# Side-chain replacements in a minibinder for ribosome-recycling factor

The target is ribosome-recycling factor from Buchnera aphidicola.

Target sequence: MINYAKNYATKKMIFCIDCFKKKVDLIRAGVANISLIENIKIECYGKKVFLNKISRIIVHNNRTLKINLFDKSLKNNVINSISKSNIGLTSYEQNNNIFVSVPFLTKEKRIQLIKFVYKEGENAKIDIRIIRRDINTKFNNMYLDKKINKDDKYRIEKIVQNITNDFIKNIDCILTSKKFDLENS

Starting binder sequence: SEEELFEKLIKLFDKAKKKFRKFMESDDDEDDDKVVKLYEKFKGIDKNKSLEANIELLEEILKEN

Folding the sequences together gives this model.
């Protein structure tokens, strides 16, 4: 019964924290990432082709991507397509390679993103606490139906509280790490 | 714009979370299978994908019953 309750609570809460993690991870902190540009469609050979199909893309440094085109004649097509994508990236050519720079976050945008991240963190904590309440109700009903005794109910409630606290601490760790990333962008 | 796509992405996350929570509150065994299926698809959402790709995946998740 105790292991069942532990696995049941973890199963219910894991989606909540994974949703929060994925939202926070999608917030760009001004770091160059191949995913920023790999799916930009380039007009070439009479059709539109993904950038990663006609080039080799690598991270040059923290704020810069390097694009090495298989076909160098497509240089201007690629530069134009990046400019038209409205992603806010700048590109330039050097030594037959295309370099794409990620701009620094403005102070206003940084503050906005930190506020959003902490609001999402609070929403995730609220959801975790609602799940705890619903789980405690489930096992209280099992006690009332005589499926578990009173001692088992209290042991289960303690375990569920400890799991809840662990998920809340994990949310706090994610918030602190992302705030640091956003402040150093 | 990136801001418009991100706002759409957040709305879709909220819808998927609500759908997932609805199935998790059900005692129906059929809803438990839907929870597992939705969660497995949700694992495909990845920061290394474009916002458009992640939006398409969330839209696919929301279309399933």
């Amino acid at each position: 019964m105790i292991n069942y309750a532990k696995n049941y609570a973890t199963k219910k809460m894991i989606f909540c924290i994974d949703c929060f993690k994925k939202k926070v991870d999608l917030i760009r902190a001004g770091v160059a990432n191949i995913s920023l540009i790999e799916n930009i469609k380039i007009e070439c050979y009479g059709k539109k082709v993904f950038l990663n199909k006609i080039s080799r893309i690598i991270v040059h440094n923290n704020r810069t991507l390097k694009i090495n085109l298989f076909d160098k004649s497509l240089k201007n097509n690629v530069i134009n397509s990046i400019s038209k994508s409205n992603i806010g990236l700048t590109s330039y050519e050097q030594n037959n390679n295309i370099f794409v720079s990620v701009p620094f976050l403005t102070k206003e945008k940084r503050i906005q993103l930190i506020k959003f991240v902490y609001k999402e963190g609070e929403n995730a904590k609220i959801d975790i606490r609602i799940i705890r309440r619903d789980i405690n109700t489930k096992f209280n009903n099992m006690y009332l139906d005589k499926k578990i005794n009173k001692d088992d109910k209290y042991r289960i409630e303690k375990i569920v509280q400890n799991i809840t606290n662990d998920f809340i601490k994990n949310i706090d760790c994610i918030l602190t790490s992302k705030k640091f990333d956003l402040e150093n962008s | 714009s990136e801001e418009e796509l991100f706002e759409k992405l957040i709305k879709l996350f909220d819808k998927a979370k609500k759908k997932f929570r609805k199935f998790m509150e059900s005692d129906d065994d059929e809803d438990d299978d839907k929870v597992v299926k939705l969660y497995e698809k949700f694992k495909g959402i990845d920061k290394n994908k474009s916002l458009e790709a992640n939006i398409e995946l969330l839209e696919e998740i929301l279309k399933e019953n």

All structures here are modeled, so every effect on binding is a prediction rather than a measurement.

## Trial 1: Val35Leu

Val35, in the binder's second helix, has no steady contact with the target. With leucine in its place, the design scores about level with the starting binder, which remains the running best.

The longer side chain reaches the target's Phe15, and the binder's Met24 now touches that ring too. The binder's Lys17, Phe20, Tyr39 and Phe42 already pack there, so further cover may have little to add.

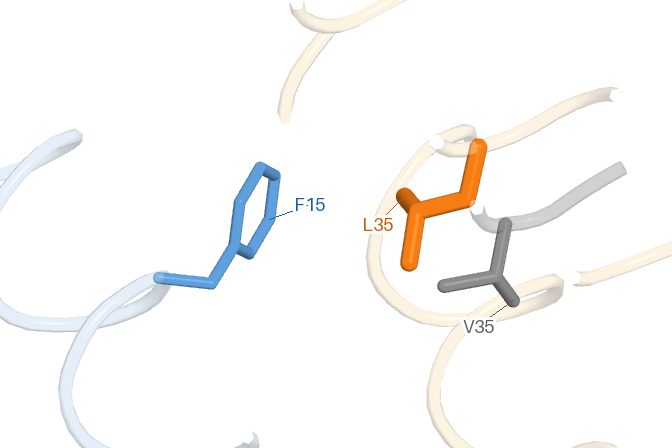
Val35Leu beside the target's Phe15, with the old side chain in gray, the new one in orange and the target in blue. These views use one predicted model apiece and draw its polar contacts as dashes; the description keeps to bonds found in a majority of the models.

## Trial 2: Leu9Phe

Leu9 sits in the binder's first helix and packs against the target's Leu26. Replacing it with phenylalanine is expected to hurt binding, so leucine stays.

The ring still touches Leu26, but the binder's Phe13 no longer does. Farther along, the binder's Arg21 switches its salt bridge from the target's Asp134 to Asp127. A plausible reading is that the bulkier side chain disturbs its neighbor's packing without finding a new partner of its own.

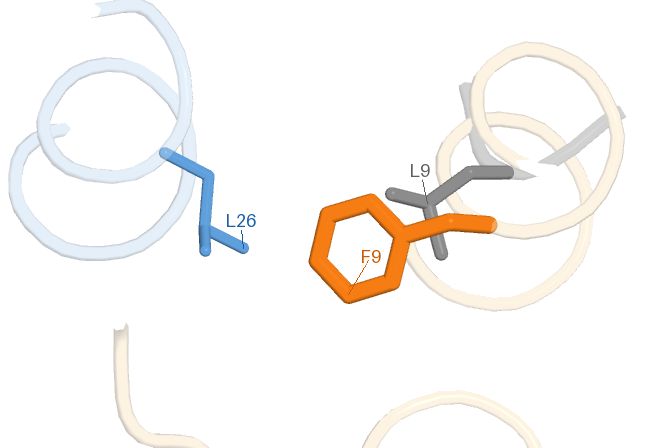
Leu9Phe and the target's Leu26.

## Trial 3: Glu3Met

Near the start of the first helix, the binder's Glu3 forms a salt bridge with the target's Lys109. The methionine variant scores below the running best and is set aside.

Met3 finds no lasting partner on the target. The binder's Lys47 gains a backbone hydrogen bond to the target's Arg28, but this apparently does not make up for the lost charge pair.

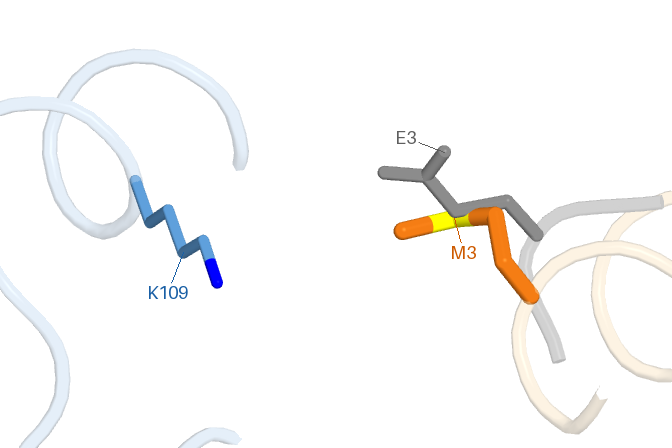
Glu3Met and the target's Lys109.

## Trial 4: Phe42Ser

Phe42, in the binder's second helix, lies against the target's Phe15, Cys19 and Lys22. Serine here is expected to hurt, and the replacement is not kept.

The variant cannot be placed on the target with confidence, so there are no new contacts to read. Serine is small and polar, and it probably leaves bare the nonpolar surface that the ring covered, including the hydrocarbon stretch of Lys22.

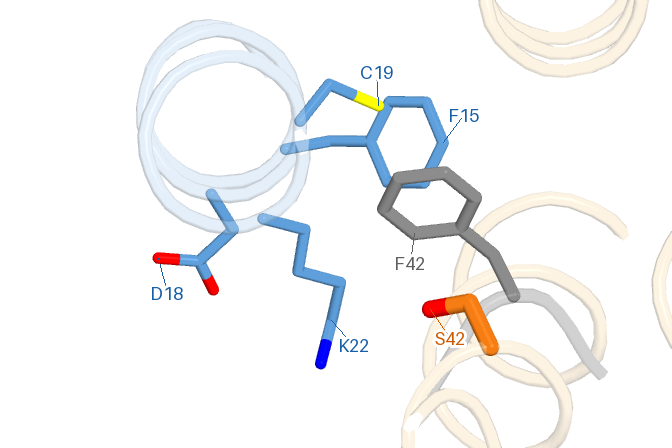
Phe42Ser with the target's Phe15, Asp18, Cys19 and Lys22.

## Trial 5: Glu3Arg

This replacement reverses the charge of the binder's Glu3, the salt-bridge partner of the target's Lys109. It scores below the running best, and glutamate is retained.

Arg3 makes no steady target contact, and the binder's Arg21 again trades the target's Asp134 for Asp127. Because uncharged methionine also does worse here, loss of the salt bridge in this pose is a simpler explanation than repulsion between arginine and lysine.

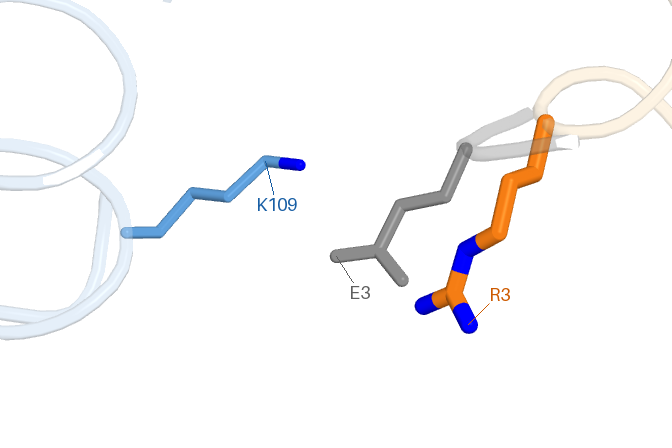
Glu3Arg and the target's Lys109.

## Trial 6: Glu2Ala/Ile10Lys/Phe13Arg/Asp14Asn

All four positions lie in the binder's first helix. Glu2 and Asp14 form salt bridges with the target's Arg28 and Lys23, respectively, though Asp14 also sits near the like-charged Glu120. Ile10 packs on the target's Lys23 and Phe116, and Phe13 on its Cys19, Lys22, Lys23 and Leu26. Together, the replacements are expected to hurt badly, and none is adopted.

No reliable pose emerges. The set removes acidic partners and puts positive charges where nonpolar side chains met a lysine-rich surface. Either change could be costly, and the trial cannot separate them.

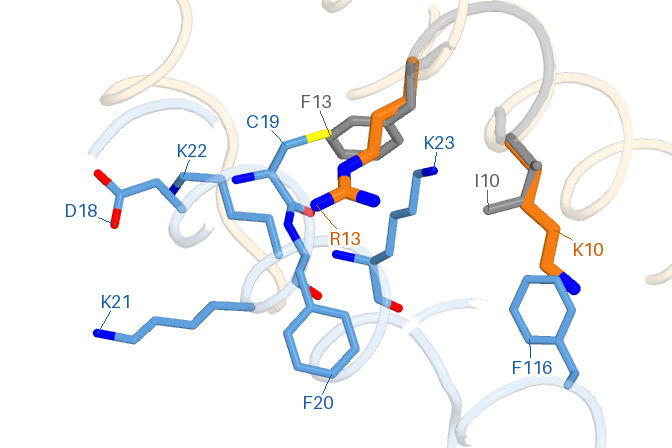
Phe13Arg and Ile10Lys in an overlay, with target residues including Cys19, Lys22, Lys23 and Phe116.

## Trial 7: Phe6Met

The binder's Phe6, in the first helix, rests on the target's Leu26, Ile27 and Phe116. Methionine is expected to make little difference, and the running best keeps phenylalanine.

Met6 holds on to Leu26 alone, and the binder's Ile10 loses touch with the target's Lys23. Since the design tolerates these losses, the aromatic ring seems to matter less than its contacts suggest.

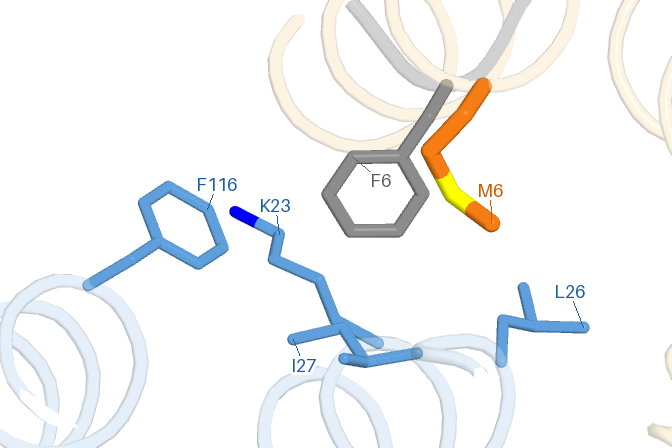
Phe6Met with the target's Lys23, Leu26, Ile27 and Phe116.

## Trial 8: Phe20Met

Farther along the first helix, the binder's Phe20 packs against the target's Phe15. The methionine variant scores above the starting binder and becomes the running best.

Met20 keeps the contact with Phe15. The binder's Met24 gives up its packing and backbone hydrogen bond with the target's Lys12 and joins Met20 on Phe15, while the binder's Arg21 moves from the target's Asp134 to Asp127. Flexible methionine may let the helix settle around Phe15 more comfortably than a rigid ring does. The new contacts alone do not explain the gain, since each also appears in a trial that brings no improvement.

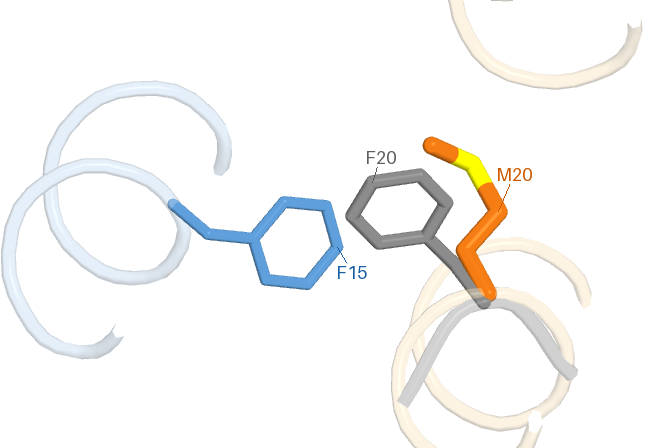
Phe20Met and the target's Phe15, with the two designs overlaid.

## Trial 9: Phe13Leu/Phe42Glu/Lys47Tyr/Asn48Asp

The binder's Phe13 and Phe42 both cover the target's Cys19 and Lys22, with Phe13 also reaching Lys23 and Leu26. In the loop after the binder's second helix, Lys47 lies against the target's Asp25 and the like-charged Arg28, and Asn48 just grazes its Val59. This combination scores far below the running best and is dropped.

The modeled complex is too uncertain to interpret. Glutamate at position 42 is a reasonable suspect, because polar serine there also leaves the pose in doubt, but the other replacements may contribute.

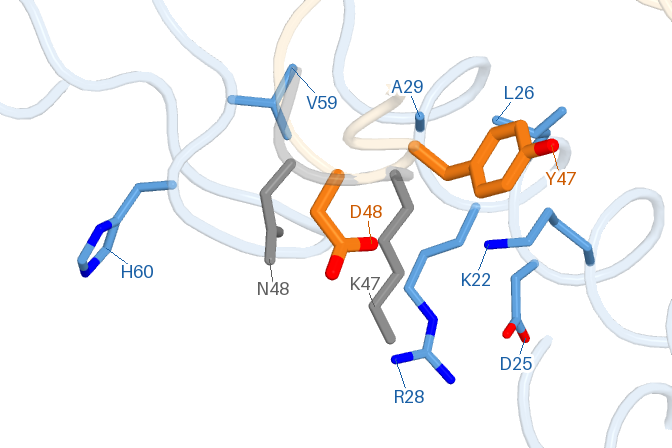
Lys47Tyr and Asn48Asp in an overlay, with target residues including Asp25, Arg28 and Val59.

## Trial 10: Glu2Ile/Ile10Met/Asp27Glu/Lys47Pro

In the running best, the binder's Glu2 only brushes the target's Ala29, Gly30 and Asn33, while Ile10 packs on its Lys23 and Phe116. Of the binder's loop residues, Asp27 has no steady target contact, and Lys47 lies against the target's Asp25 and Arg28. The set is expected to help, and all four replacements enter the new running best.

Ile2 packs on the target's Ser35 and Leu36, and Met10 adds Leu26 to the partners that isoleucine had. Glu27 stays out of contact. Pro47 fits against the target's Asp25, Leu26 and Arg28 and forms a backbone hydrogen bond with Arg28. The binder residues that follow also engage: Asn48 packs on the target's Val59, Ser50 packs on Ile34, and Leu51 makes a backbone hydrogen bond with Ser35.

Proline removes a positive charge beside Arg28 and may stiffen the loop in a useful shape, although no single replacement can be given the credit. The salt bridge from the binder's Glu3 to the target's Lys109 disappears, so it seems dispensable in this arrangement.

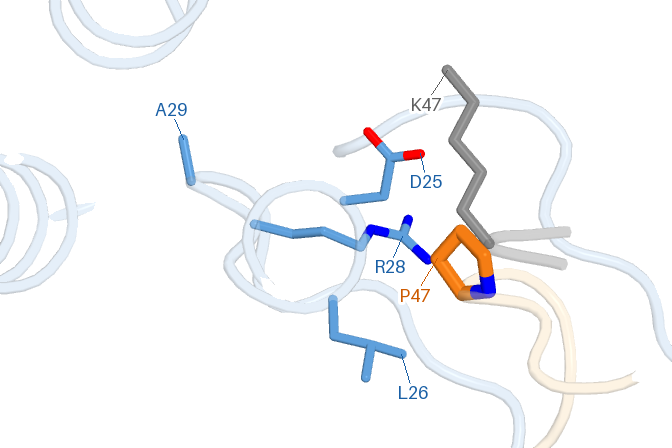
Lys47Pro with the target's Asp25, Leu26, Arg28 and Ala29.

## Trial 11: Met10Phe/Lys43Leu/Ile45Val/Leu51Asp

The binder's Met10 packs on the target's Lys23, Leu26 and Phe116. Lys43 in the second helix and Ile45 in the following loop make backbone hydrogen bonds with the target's Lys22, and Ile45 also touches Leu26. In the binder's third helix, Leu51 has a backbone hydrogen bond to the target's Ser35. The variant falls far below the running best, which stands.

Phe10 keeps methionine's partners and adds the target's Ile27, while Leu43 and Val45 preserve the earlier contacts. Asp51 turns to a salt bridge with the target's Arg28 and a hydrogen bond with Asn33. The binder's Ile2 gains the target's Val31, but Ile2, residue 51 and Glu52 all lose Ser35, and the binder's Asn48 loses Val59. That retreat from Ser35 may outweigh the new contacts, whichever replacement causes it.

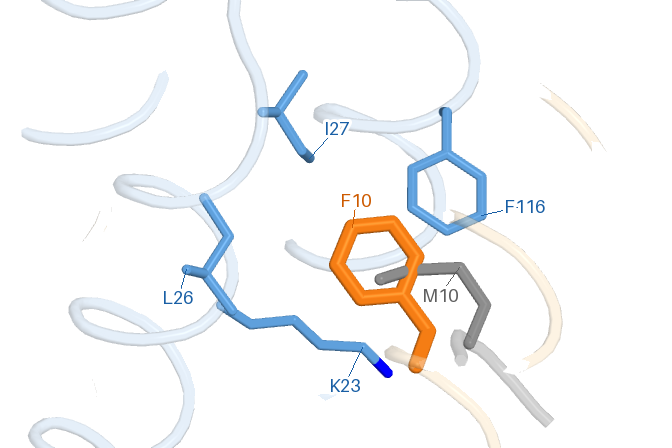
Met10Phe with the target's Lys23, Leu26, Ile27 and Phe116.

## Trial 12: Leu9Tyr/Met24Arg/Tyr39Phe/Lys43Val

The binder's Leu9 touches the target's Leu26, and its Met24 and Tyr39 pack on the target's Phe15. Tyr39 also hydrogen-bonds to the target's Asp18, and the binder's Lys43 has its backbone hydrogen bond with Lys22. These replacements are expected to hurt considerably and are not carried forward.

Tyr9 stays on Leu26 and bonds to the backbone of Lys22, but the binder's Met10 and Phe13 lose Leu26, echoing the effect of phenylalanine at position 9. Arg24 still touches Phe15 while bringing its charge near the target's Lys11. Phe39, lacking the hydroxyl, has no steady target contact, and Val43 keeps the backbone bond. Elsewhere the binder's Phe42 gains the target's Phe15 and Glu52 gains Asn39, while Ile2 loses Ser35. Crowding, repulsion and the missing hydrogen bond could each play a part.

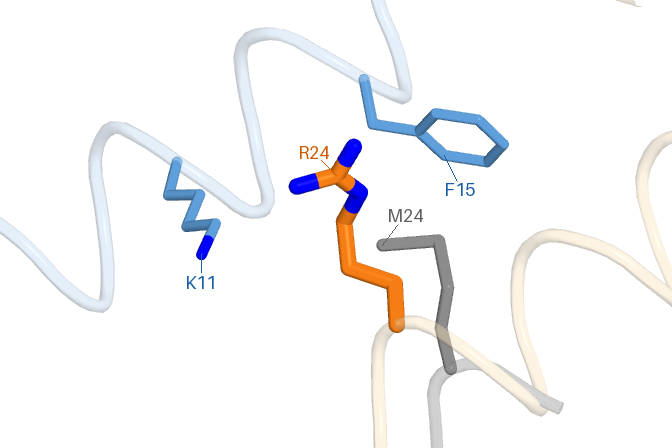
Met24Arg with the target's Lys11 and Phe15.

## Trial 13: Lys15Met

The binder's Lys15 belongs to the first helix but makes no steady contact with the target. With methionine, the design scores about even with the running best, so lysine remains.

Met15 is also out of contact, which probably explains why removing the charge matters so little.

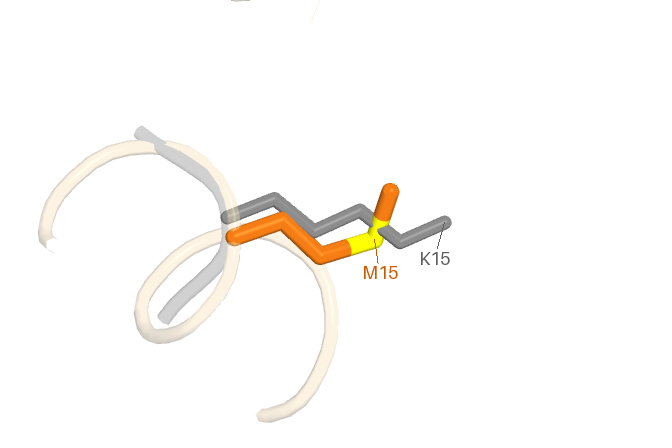
Lys15Met, with no target residue near enough to be drawn.

## Trial 14: Leu57Ile

Leu57, in the binder's third helix, has no regular partner on the target. Isoleucine is expected to leave binding essentially unchanged, and the running best is unaltered.

Ile57 does not engage the target either. A swap between similar nonpolar side chains away from the interface appears easy to accommodate.

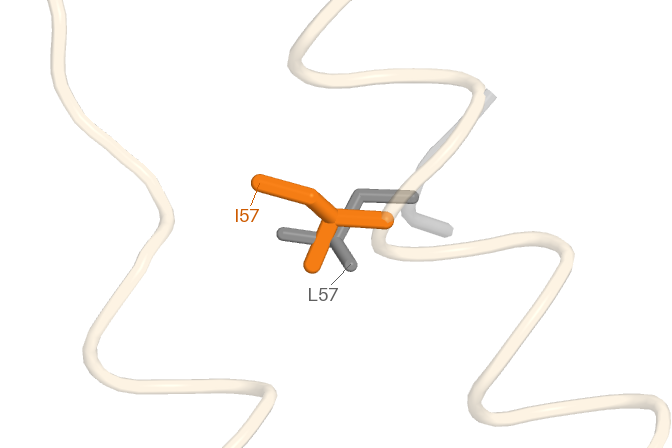
Leu57Ile, with no target residue in drawing range.

## Trial 15: Met20Phe/Arg21Glu/Asn48Asp/Ser50Glu

In the binder's first helix, Met20 packs on the target's Phe15 and Arg21 pairs with its Asp127. In the binder's loop, Asn48 and Ser50 touch the target's Val59 and Ile34, respectively. The resulting design scores far below the running best and is discarded.

Phe20 still packs on Phe15, while Glu21 loses the salt bridge and only grazes that ring. Asp48 pairs with the target's Arg28, and Glu50 pairs with Arg56, packs on Ile58 and hydrogen-bonds to Asn68. The binder's Ile2 shifts from the target's Ser35 and Leu36 to Ile34, Phe6 gains the target's Val31, and Leu51 loses its bond to Ser35. The new salt bridges evidently do not compensate. Undoing the favorable Phe20Met, placing an acid near Asp127 and rearranging the loop may all share in the loss.

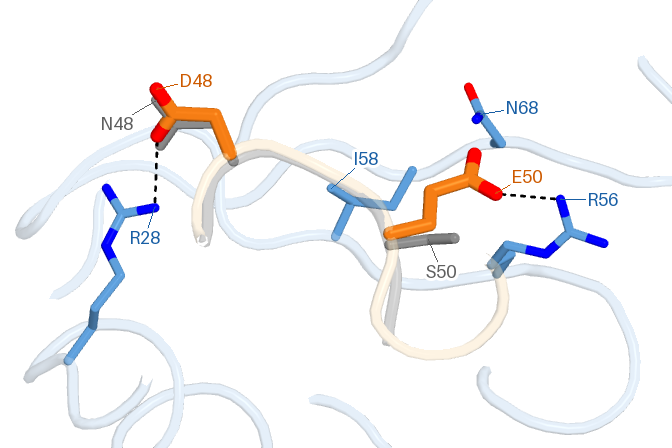
Ser50Glu and Asn48Asp in an overlay, with the target's Arg28, Arg56, Ile58 and Asn68.

## The resulting design

The best design overall comes from trial 10 and carries Glu2Ile/Ile10Met/Phe20Met/Asp27Glu/Lys47Pro. It scores far above the starting binder, and its interface is predicted with confidence.

Final binder sequence: SIEELFEKLMKLFDKAKKKMRKFMESEDDEDDDKVVKLYEKFKGIDPNKSLEANIELLEEILKEN

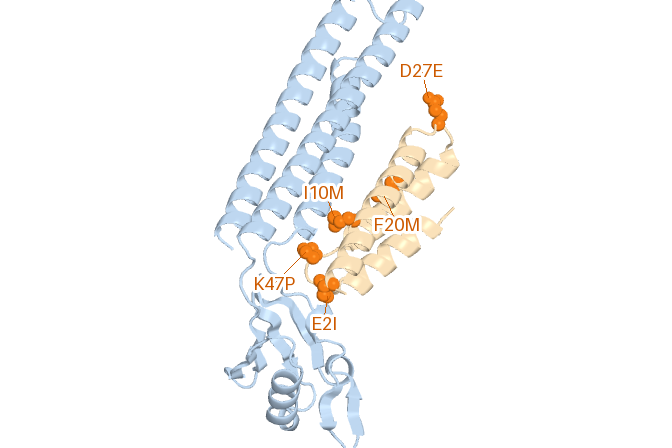
The final complex, with the target in pale blue, the binder in pale orange and the side chains that differ from the start as orange spheres.

## What this target wants from a binder

The predictions favor nonpolar cover along the target's helical surface from Phe15 to Leu26. The binder's Phe13 and Phe42 supply it around the target's Cys19 and Lys22, while Leu9 and Met10 cover Leu26, with Met10 also reaching Phe116. Against the target's Phe15, binder position 20 does better with flexible methionine than with phenylalanine, and Met24 and Tyr39 pack alongside it.

Polar contacts border this patch in the best model. The binder's Asp14 pairs with the target's Lys23, Lys17 and Arg21 pair with Asp127, and the hydroxyl of Tyr39 bonds to Asp18. None of these is tested alone.

The predictions also favor, as a group, a nonpolar Ile2 against the target's Ser35 and Leu36 and a proline at binder position 47 beside the target's Arg28. In that arrangement, binder residues 48 to 52 lie along the target's Asn33, Ile34, Ser35 and Val59.

The models argue against a polar residue at binder position 42, an aromatic ring at position 9, and removing Glu3 while it still pairs with the target's Lys109. With less certainty, they disfavor positive charges at binder positions 10, 13 and 24 and acids at 21, 48, 50 and 51, all tried only in combinations. Adding a contact is not enough in itself: variants that gain salt bridges while losing their hold on the target's Ser35 are predicted to bind much less well.